Interviewer: The target is a DUF1508 domain-containing protein from Oceanospirillales: MPFTFEISPAEQGLQHFRLLDGQGNTLILGGEYETKELTESVIQKVRVGSMMSQFIAKCATPDGGMFFVIKDESGTVLAKSELFENEMDFNNTLHKVRESACIAQISYS

The starting nanobody is: QVQLQESGGGLVQPGGSLRLSCAASGTIPSLDNAGWYRQAPGKERELVASINGDGITHYAESVEGRFTISRDNVKNTLYLQMNSLKPEDTAMYYCRDGLWKSWGQGTQVTVSS

Here is the predicted structure of the unmutated complex.
Amino acid sequence: MPFTFEISPAEQGLQHFRLLDGQGNTLILGGEYETKELTESVIQKVRVGSMMSQFIAKCATPDGGMFFVIKDESGTVLAKSELFENEMDFNNTLHKVRESACIAQISYS
Amino acid sequence: QVQLQESGGGLVQPGGSLRLSCAASGTIPSLDNAGWYRQAPGKERELVASINGDGITHYAESVEGRFTISRDNVKNTLYLQMNSLKPEDTAMYYCRDGLWKSWGQGTQVTVSS
Repeated sequence: MPFTFEISPAEQGLQHFRLLDGQGNTLILGGEYETKELTESVIQKVRVGSMMSQFIAKCATPDGGMFFVIKDESGTVLAKSELFENEMDFNNTLHKVRESACIAQISYS
Repeated sequence: QVQLQESGGGLVQPGGSLRLSCAASGTIPSLDNAGWYRQAPGKERELVASINGDGITHYAESVEGRFTISRDNVKNTLYLQMNSLKPEDTAMYYCRDGLWKSWGQGTQVTVSS
């Protein structure tokens, strides 16, 4: 099952996107955007950023949780992962995103 | 893991001004995708204004020209400057972080003579 970027409705006519694995699990989540076209443009930046370590920041919460964010070249945060409580799940998800986001197709729901 | 706290609401006469603030805290409180929403009694919550990481803004037609959204990336604070206030602007105003899907608790704005 291929990885996909799913664009779908959000609050008040806005759109948002998720990167889904082959089982439908959300790997990363984007923001909320006025149009599908703007959402698609952000997805292209996420595809590029996922391949470049300098655009990925690994983060920790005060409670010991881990997540990562993908940024553009200006430092804008474009997308974030879910919160992980263990390093193995964090690293596995980050590796999947870095290997597959760049080729994931867009779907609409 | 972003917490949002609104402030700056209050009672004001028609034609007056208020400035709302939304302070973000947490691990990455950058507000790179954020907005203001409002909900009047008996009505659905509606988008008032939004701003993205590139600084591109969007406004509801009913407030365009009167309200200005802005962001201070040093203080991690979102603002809504509200000018020429009308009674129909009366509502609870909420800050939203679109990346974390977080809401603040709201601040009341009441425009009444």

Where do they meet?

Designer: The site spans target strands, loops and a helix. The binder's CDR1 lies against target Phe67 and Thr76, CDR2 near target Glu34, and CDR3 across target Glu32, Val77 and Lys80. Numbering is sequential along each chain, not an antibody scheme. All structures and binding effects here are computed, and none has been tested experimentally.

Interviewer: Taking the best design so far as the reference, how does p.Gly53Asn/p.Thr57Arg/p.Arg96His fare?

Designer: It is a large predicted loss. In the reference, binder Arg96 forms a salt bridge with target Glu32, while the other two positions only graze the target. Removing that arginine may be responsible, but the mutant cannot be placed reliably and no replacement is isolated.

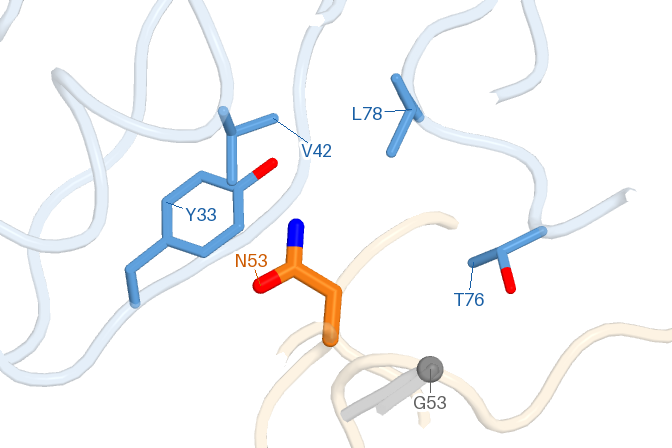
The replacement p.Gly53Asn near target Tyr33, Val42, Thr76 and Leu78, with the old residue gray, the new orange and the target blue. The close-ups each come from a single predicted structure, whose polar contacts are dashed; a bond that most other predictions lack is treated as absent in the text.

Interviewer: What about p.Gly98Arg/p.Trp100Phe/p.Lys101Tyr?

Designer: This mutant is superior by the score and becomes the reference. Where glycine made little contact, binder Arg98 hydrogen-bonds to the target's Glu32 backbone and pairs with its Glu34. Binder Phe100 keeps tryptophan's packing against target Phe67 and Lys80. Binder Tyr101 trades lysine's salt bridge to target Glu32 for hydrogen bonds to the target's His16 and Gly30 backbone, plus packing that extends to its Leu29 and Gly31. The credit belongs to the set.

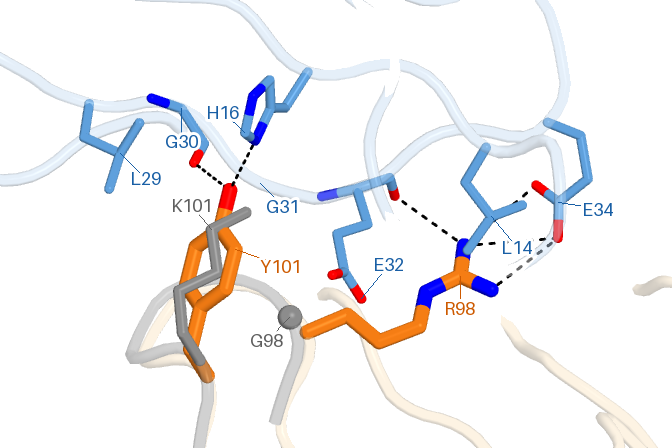
The replacements p.Lys101Tyr and p.Gly98Arg near target His16, Leu29, Glu32 and Glu34.

Interviewer: And p.Tyr101Val?

Designer: A predicted loss. Valine keeps no stable target contact, probably because it is too short and cannot make tyrosine's side-chain hydrogen bonds. Binder Arg98 also loses its backbone pairing with target Glu32.

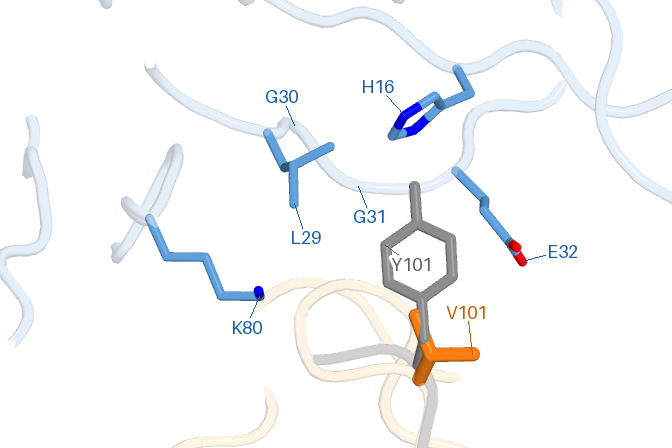
The replacement p.Tyr101Val near target His16, Leu29 and Gly30.

Interviewer: How does p.Asp32Val in CDR1 compare?

Designer: It is inferior by the score. Valine still rests against target Thr76, but aspartate's hydrogen bond to the target's Val77 backbone disappears. Packing alone seems a poor substitute.

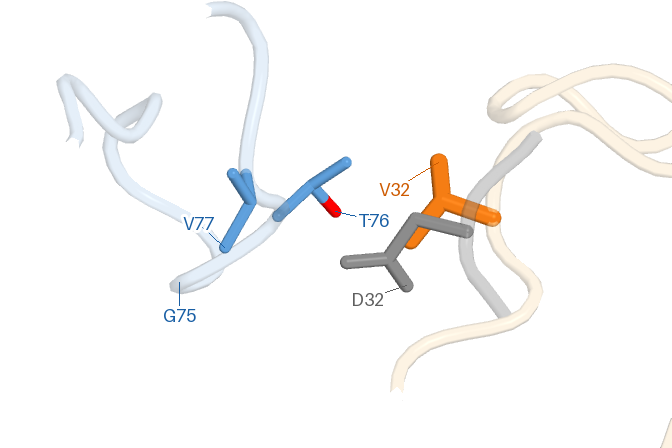
The replacement p.Asp32Val beside target Gly75, Thr76 and Val77.

Interviewer: What does p.Arg98Leu do?

Designer: It brings a predicted loss. Leucine touches target Glu32 but lacks arginine's hydrogen bonds there and its salt bridge to target Glu34. Binder Arg96 loses its salt bridge too, so this acidic loop appears to need a polar partner.

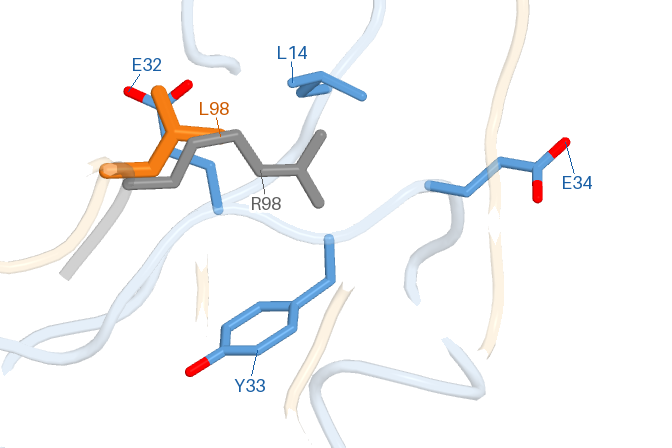
The replacement p.Arg98Leu near target Leu14, Glu32 and Glu34.

Interviewer: And p.Asn33Lys, in CDR1?

Designer: By the score, it is far inferior. Lysine gains packing against target Tyr33 and a salt bridge to target Glu34, but gives up asparagine's hydrogen bond to the target's Glu32 backbone. Binder Asp54 also loses its salt bridge to target Lys45. The new charge pair apparently cannot compensate.

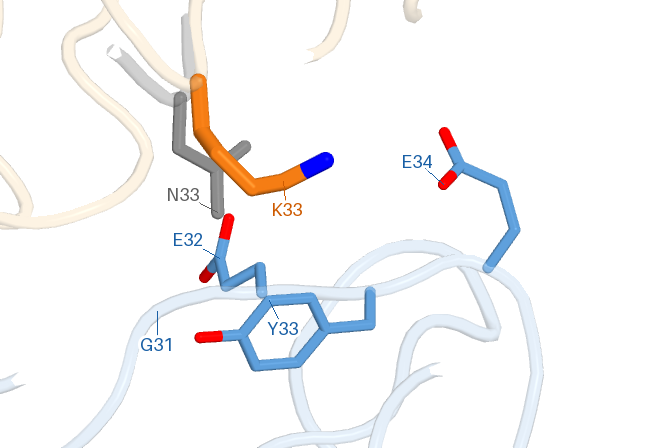
The replacement p.Asn33Lys beside target Glu32, Tyr33 and Glu34.

Interviewer: What happens with p.Arg98Tyr?

Designer: The predicted loss is large. Tyrosine keeps the backbone pairing with target Glu32 and reaches target Leu14, but the salt bridge to target Glu34 goes, as does binder Asn33's hydrogen bond. Both uncharged replacements suggest that arginine's charge matters.

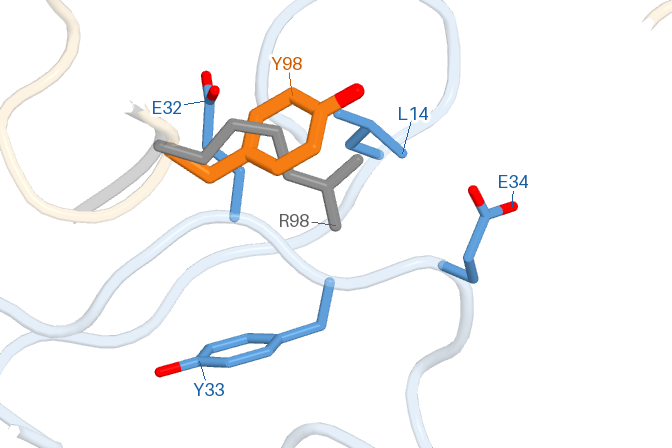
The replacement p.Arg98Tyr near target Leu14, Glu32 and Glu34.

Interviewer: How about p.Thr27Ile/p.Asp32Ser/p.Gly53Ala?

Designer: Together they are inferior by the score. Binder Ile27 extends its packing from target Phe67 to Cys59 and Thr61. Binder Ser32 keeps the hydrogen bond to target Val77 but loses the packing against target Thr76, and binder Ala53 hardly engages. The cost cannot be assigned to one replacement.

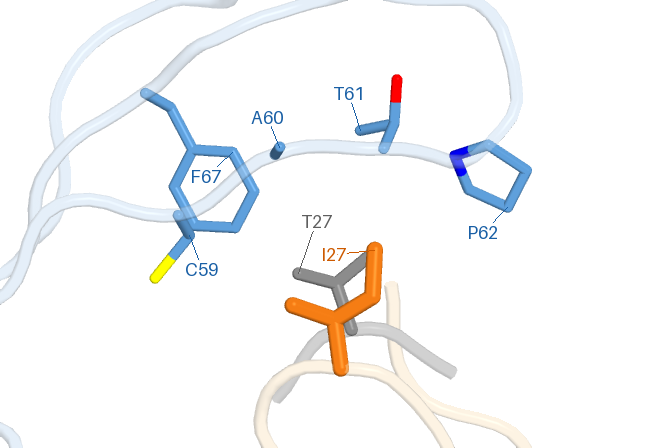
The replacement p.Thr27Ile near target Cys59, Thr61 and Phe67.

Interviewer: And p.Ser30Asn/p.Arg96Ile/p.Phe100Ser?

Designer: A large predicted loss, with no dependable model of the complex. Binder Ser30 is peripheral in the reference, but the other replacements remove a charge facing target Glu32 and a ring against target Phe67 and Lys80. Either could matter.

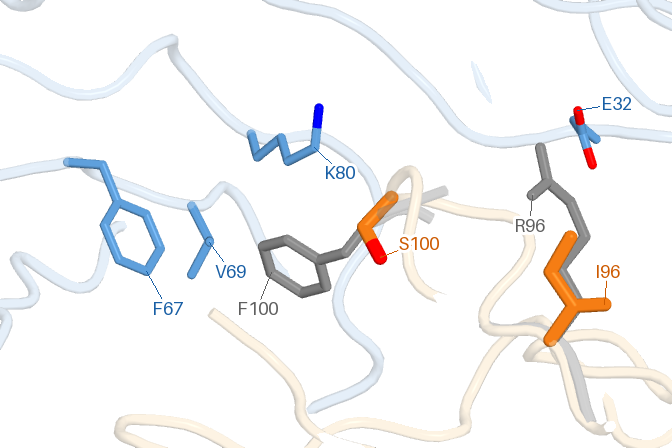
The replacements p.Phe100Ser and p.Arg96Ile, laid onto the reference pose, near target Glu32, Phe67 and Lys80.

Interviewer: Where does p.Ile28Val/p.Asn33His/p.Phe100Tyr stand?

Designer: It is far inferior by the score. Binder Val28 preserves packing against target Cys59 and Phe67. Binder His33 touches target Tyr33 instead of bonding to the target's Glu32 backbone, and binder Tyr100 loses target Phe67. Those last two are plausible causes, though neither is isolated.

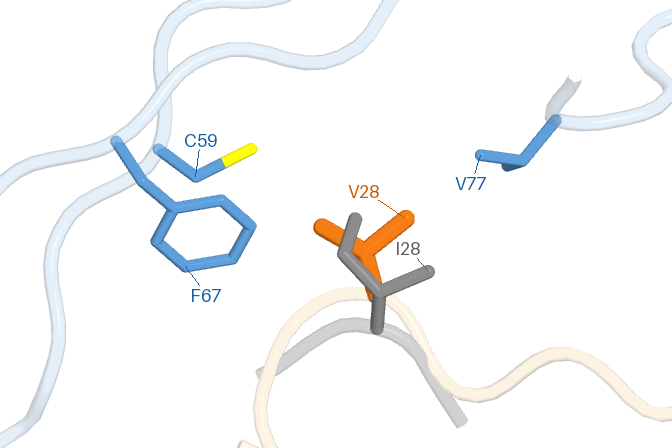
The replacement p.Ile28Val near target Cys59, Phe67 and Val77.

Interviewer: What about p.Leu99Asn in CDR3?

Designer: That is a predicted gain, and it is carried forward. Leucine packs against target Val77, whereas asparagine hydrogen-bonds to its backbone. An accessible backbone group may be better served by an amide than by a hydrocarbon. Binder Thr27 also picks up target Cys59, and binder Asn33 target Tyr33.

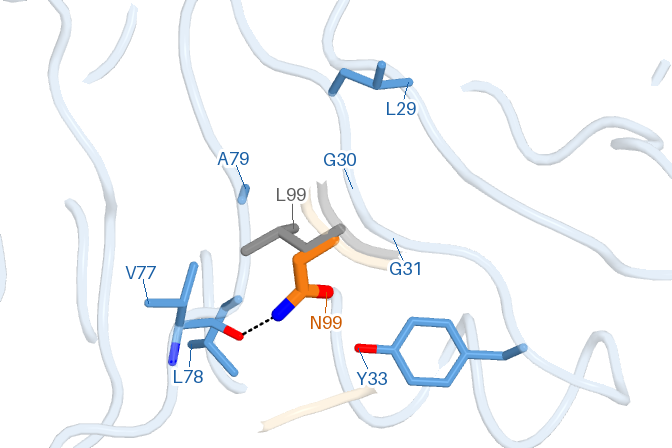
The replacement p.Leu99Asn near target Gly30, Val77 and Ala79.

Interviewer: How does p.Tyr101Lys fare on that reference?

Designer: Restoring the original lysine gives a large predicted loss. It only packs against target Glu32, without tyrosine's hydrogen bonds or broader packing. This supports a role for tyrosine in the earlier triple replacement.

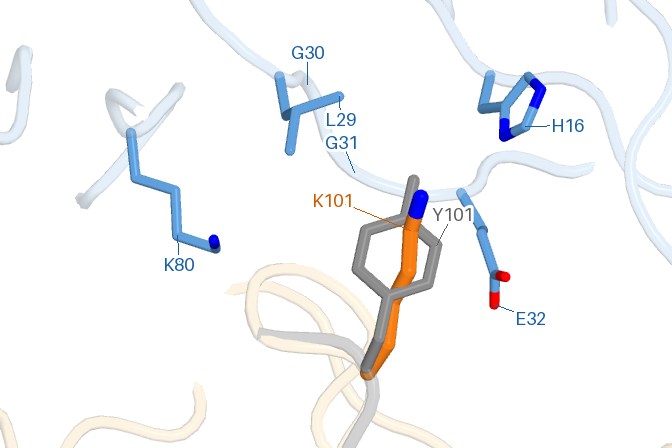
The replacement p.Tyr101Lys near target His16, Leu29 and Glu32.

Interviewer: And p.Gly53Ser in CDR2?

Designer: It is inferior by the score. Serine makes fuller contact with target Thr76, but binder Asp54 loses its salt bridge and binder Arg98 a hydrogen bond to the target's Glu32 backbone. Even a small side chain here may shift the fit.

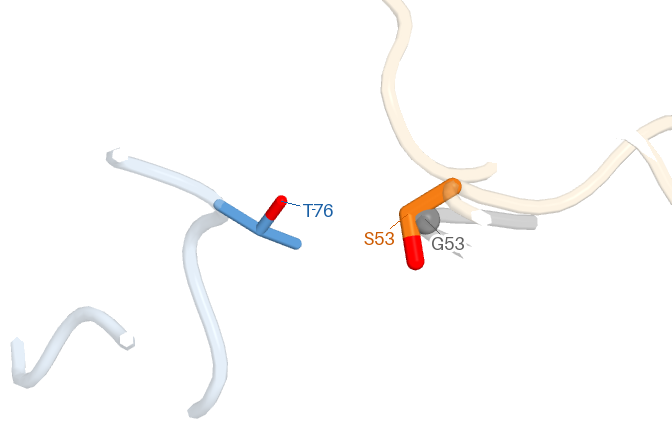
The replacement p.Gly53Ser beside target Thr76.

Interviewer: What comes of p.Asn33Ile?

Designer: A large predicted loss. Isoleucine retains packing against target Tyr33, but its side chain cannot hydrogen-bond to the target's Glu32 backbone. Lysine and histidine also lose that bond, which points to its importance.

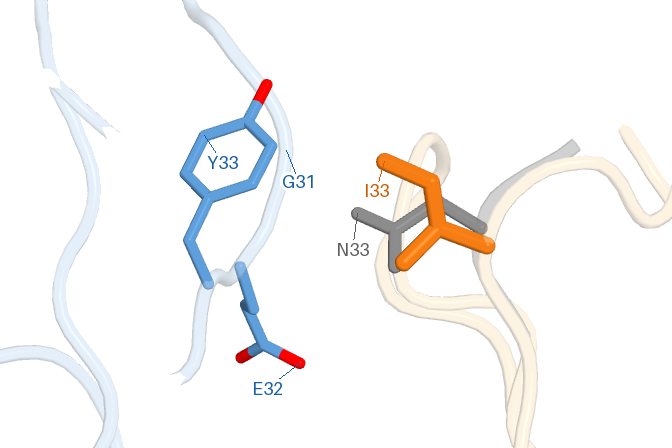
The replacement p.Asn33Ile beside target Gly31, Glu32 and Tyr33.

Interviewer: And p.Asn52Phe in CDR2?

Designer: It is superior by the score and becomes the reference. Asparagine only skims target Tyr33 and Leu38, while phenylalanine packs against both, along with target Val42 and Thr76. Covering this largely hydrophobic patch seems to outweigh losing the salt bridge from binder Asp54 to target Lys45.

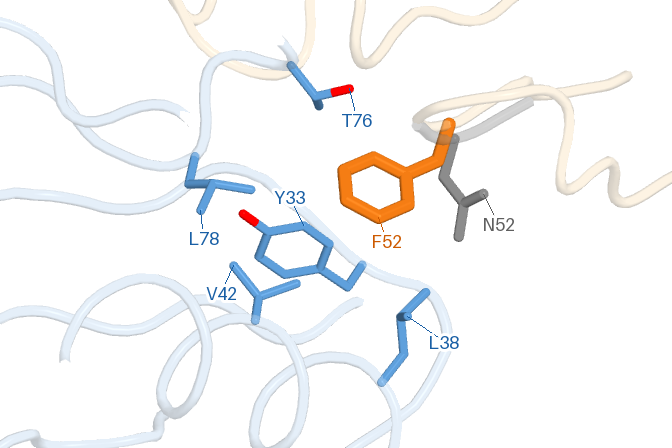
The replacement p.Asn52Phe near target Tyr33, Leu38, Val42 and Thr76.

Interviewer: What does p.Tyr101Val do in this background?

Designer: Again there is a predicted loss. Valine holds none of tyrosine's contacts, and nothing changes elsewhere, suggesting a local cost. The contacts do not explain why lysine's earlier loss is larger.

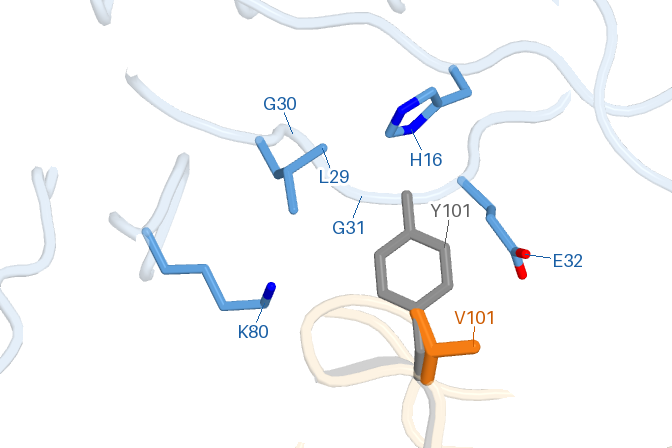
The replacement p.Tyr101Val near target His16, Gly30 and Glu32.

Interviewer: And p.Tyr101Arg?

Designer: It is about level by the score, so tyrosine stays. Arginine keeps the hydrogen bonds to target His16 and Gly30 and the packing against target Leu29 and Glu32. It loses target Gly31 and adds a salt bridge to target Glu32. Given the lysine result, the shared contacts probably matter more than charge.

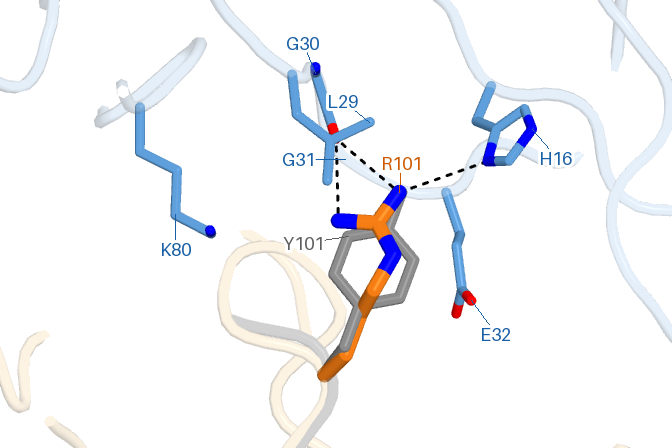
The replacement p.Tyr101Arg near target His16, Leu29, Gly30 and Glu32.

Interviewer: Which design is best overall?

Designer: The one carrying p.Asn52Phe/p.Gly98Arg/p.Leu99Asn/p.Trp100Phe/p.Lys101Tyr. It is far superior to the start by the score, and its interface is predicted with confidence: QVQLQESGGGLVQPGGSLRLSCAASGTIPSLDNAGWYRQAPGKERELVASIFGDGITHYAESVEGRFTISRDNVKNTLYLQMNSLKPEDTAMYYCRDRNFYSWGQGTQVTVSS

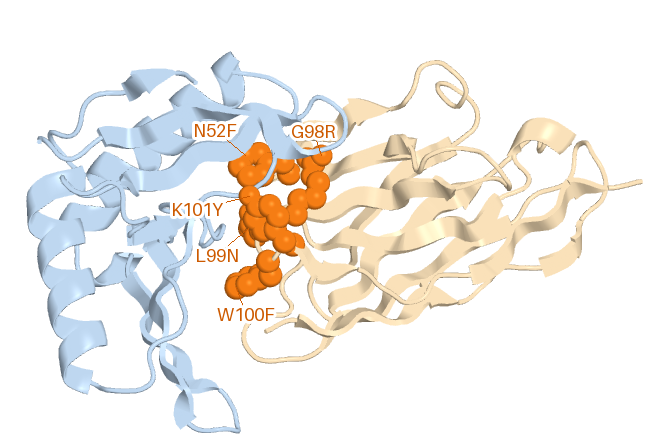
The whole final complex, with the target pale blue, the binder pale orange and side chains differing from the start as orange spheres.

Interviewer: What does this target want from a binder?

Designer: The predictions favor hydrogen bonds to its loop backbones: binder Asn33 and Arg98 to target Glu32, and binder Asp32 and Asn99 to target Val77. They favor arginine at binder position 98 opposite target Glu34, and probably at 96 opposite target Glu32, though that position changes only in combinations. Binder position 101 suits a long, hydrogen-bonding side chain, tyrosine or arginine, that reaches target His16 and Gly30.

For packing, they favor binder Phe52 against target Tyr33 and the helix, while binder Thr27, Ile28 and Phe100 gather around target Phe67. In the binder, they argue against replacing Asn33 or Gly53, and against valine at 32, leucine or tyrosine at 98, and valine or lysine at 101.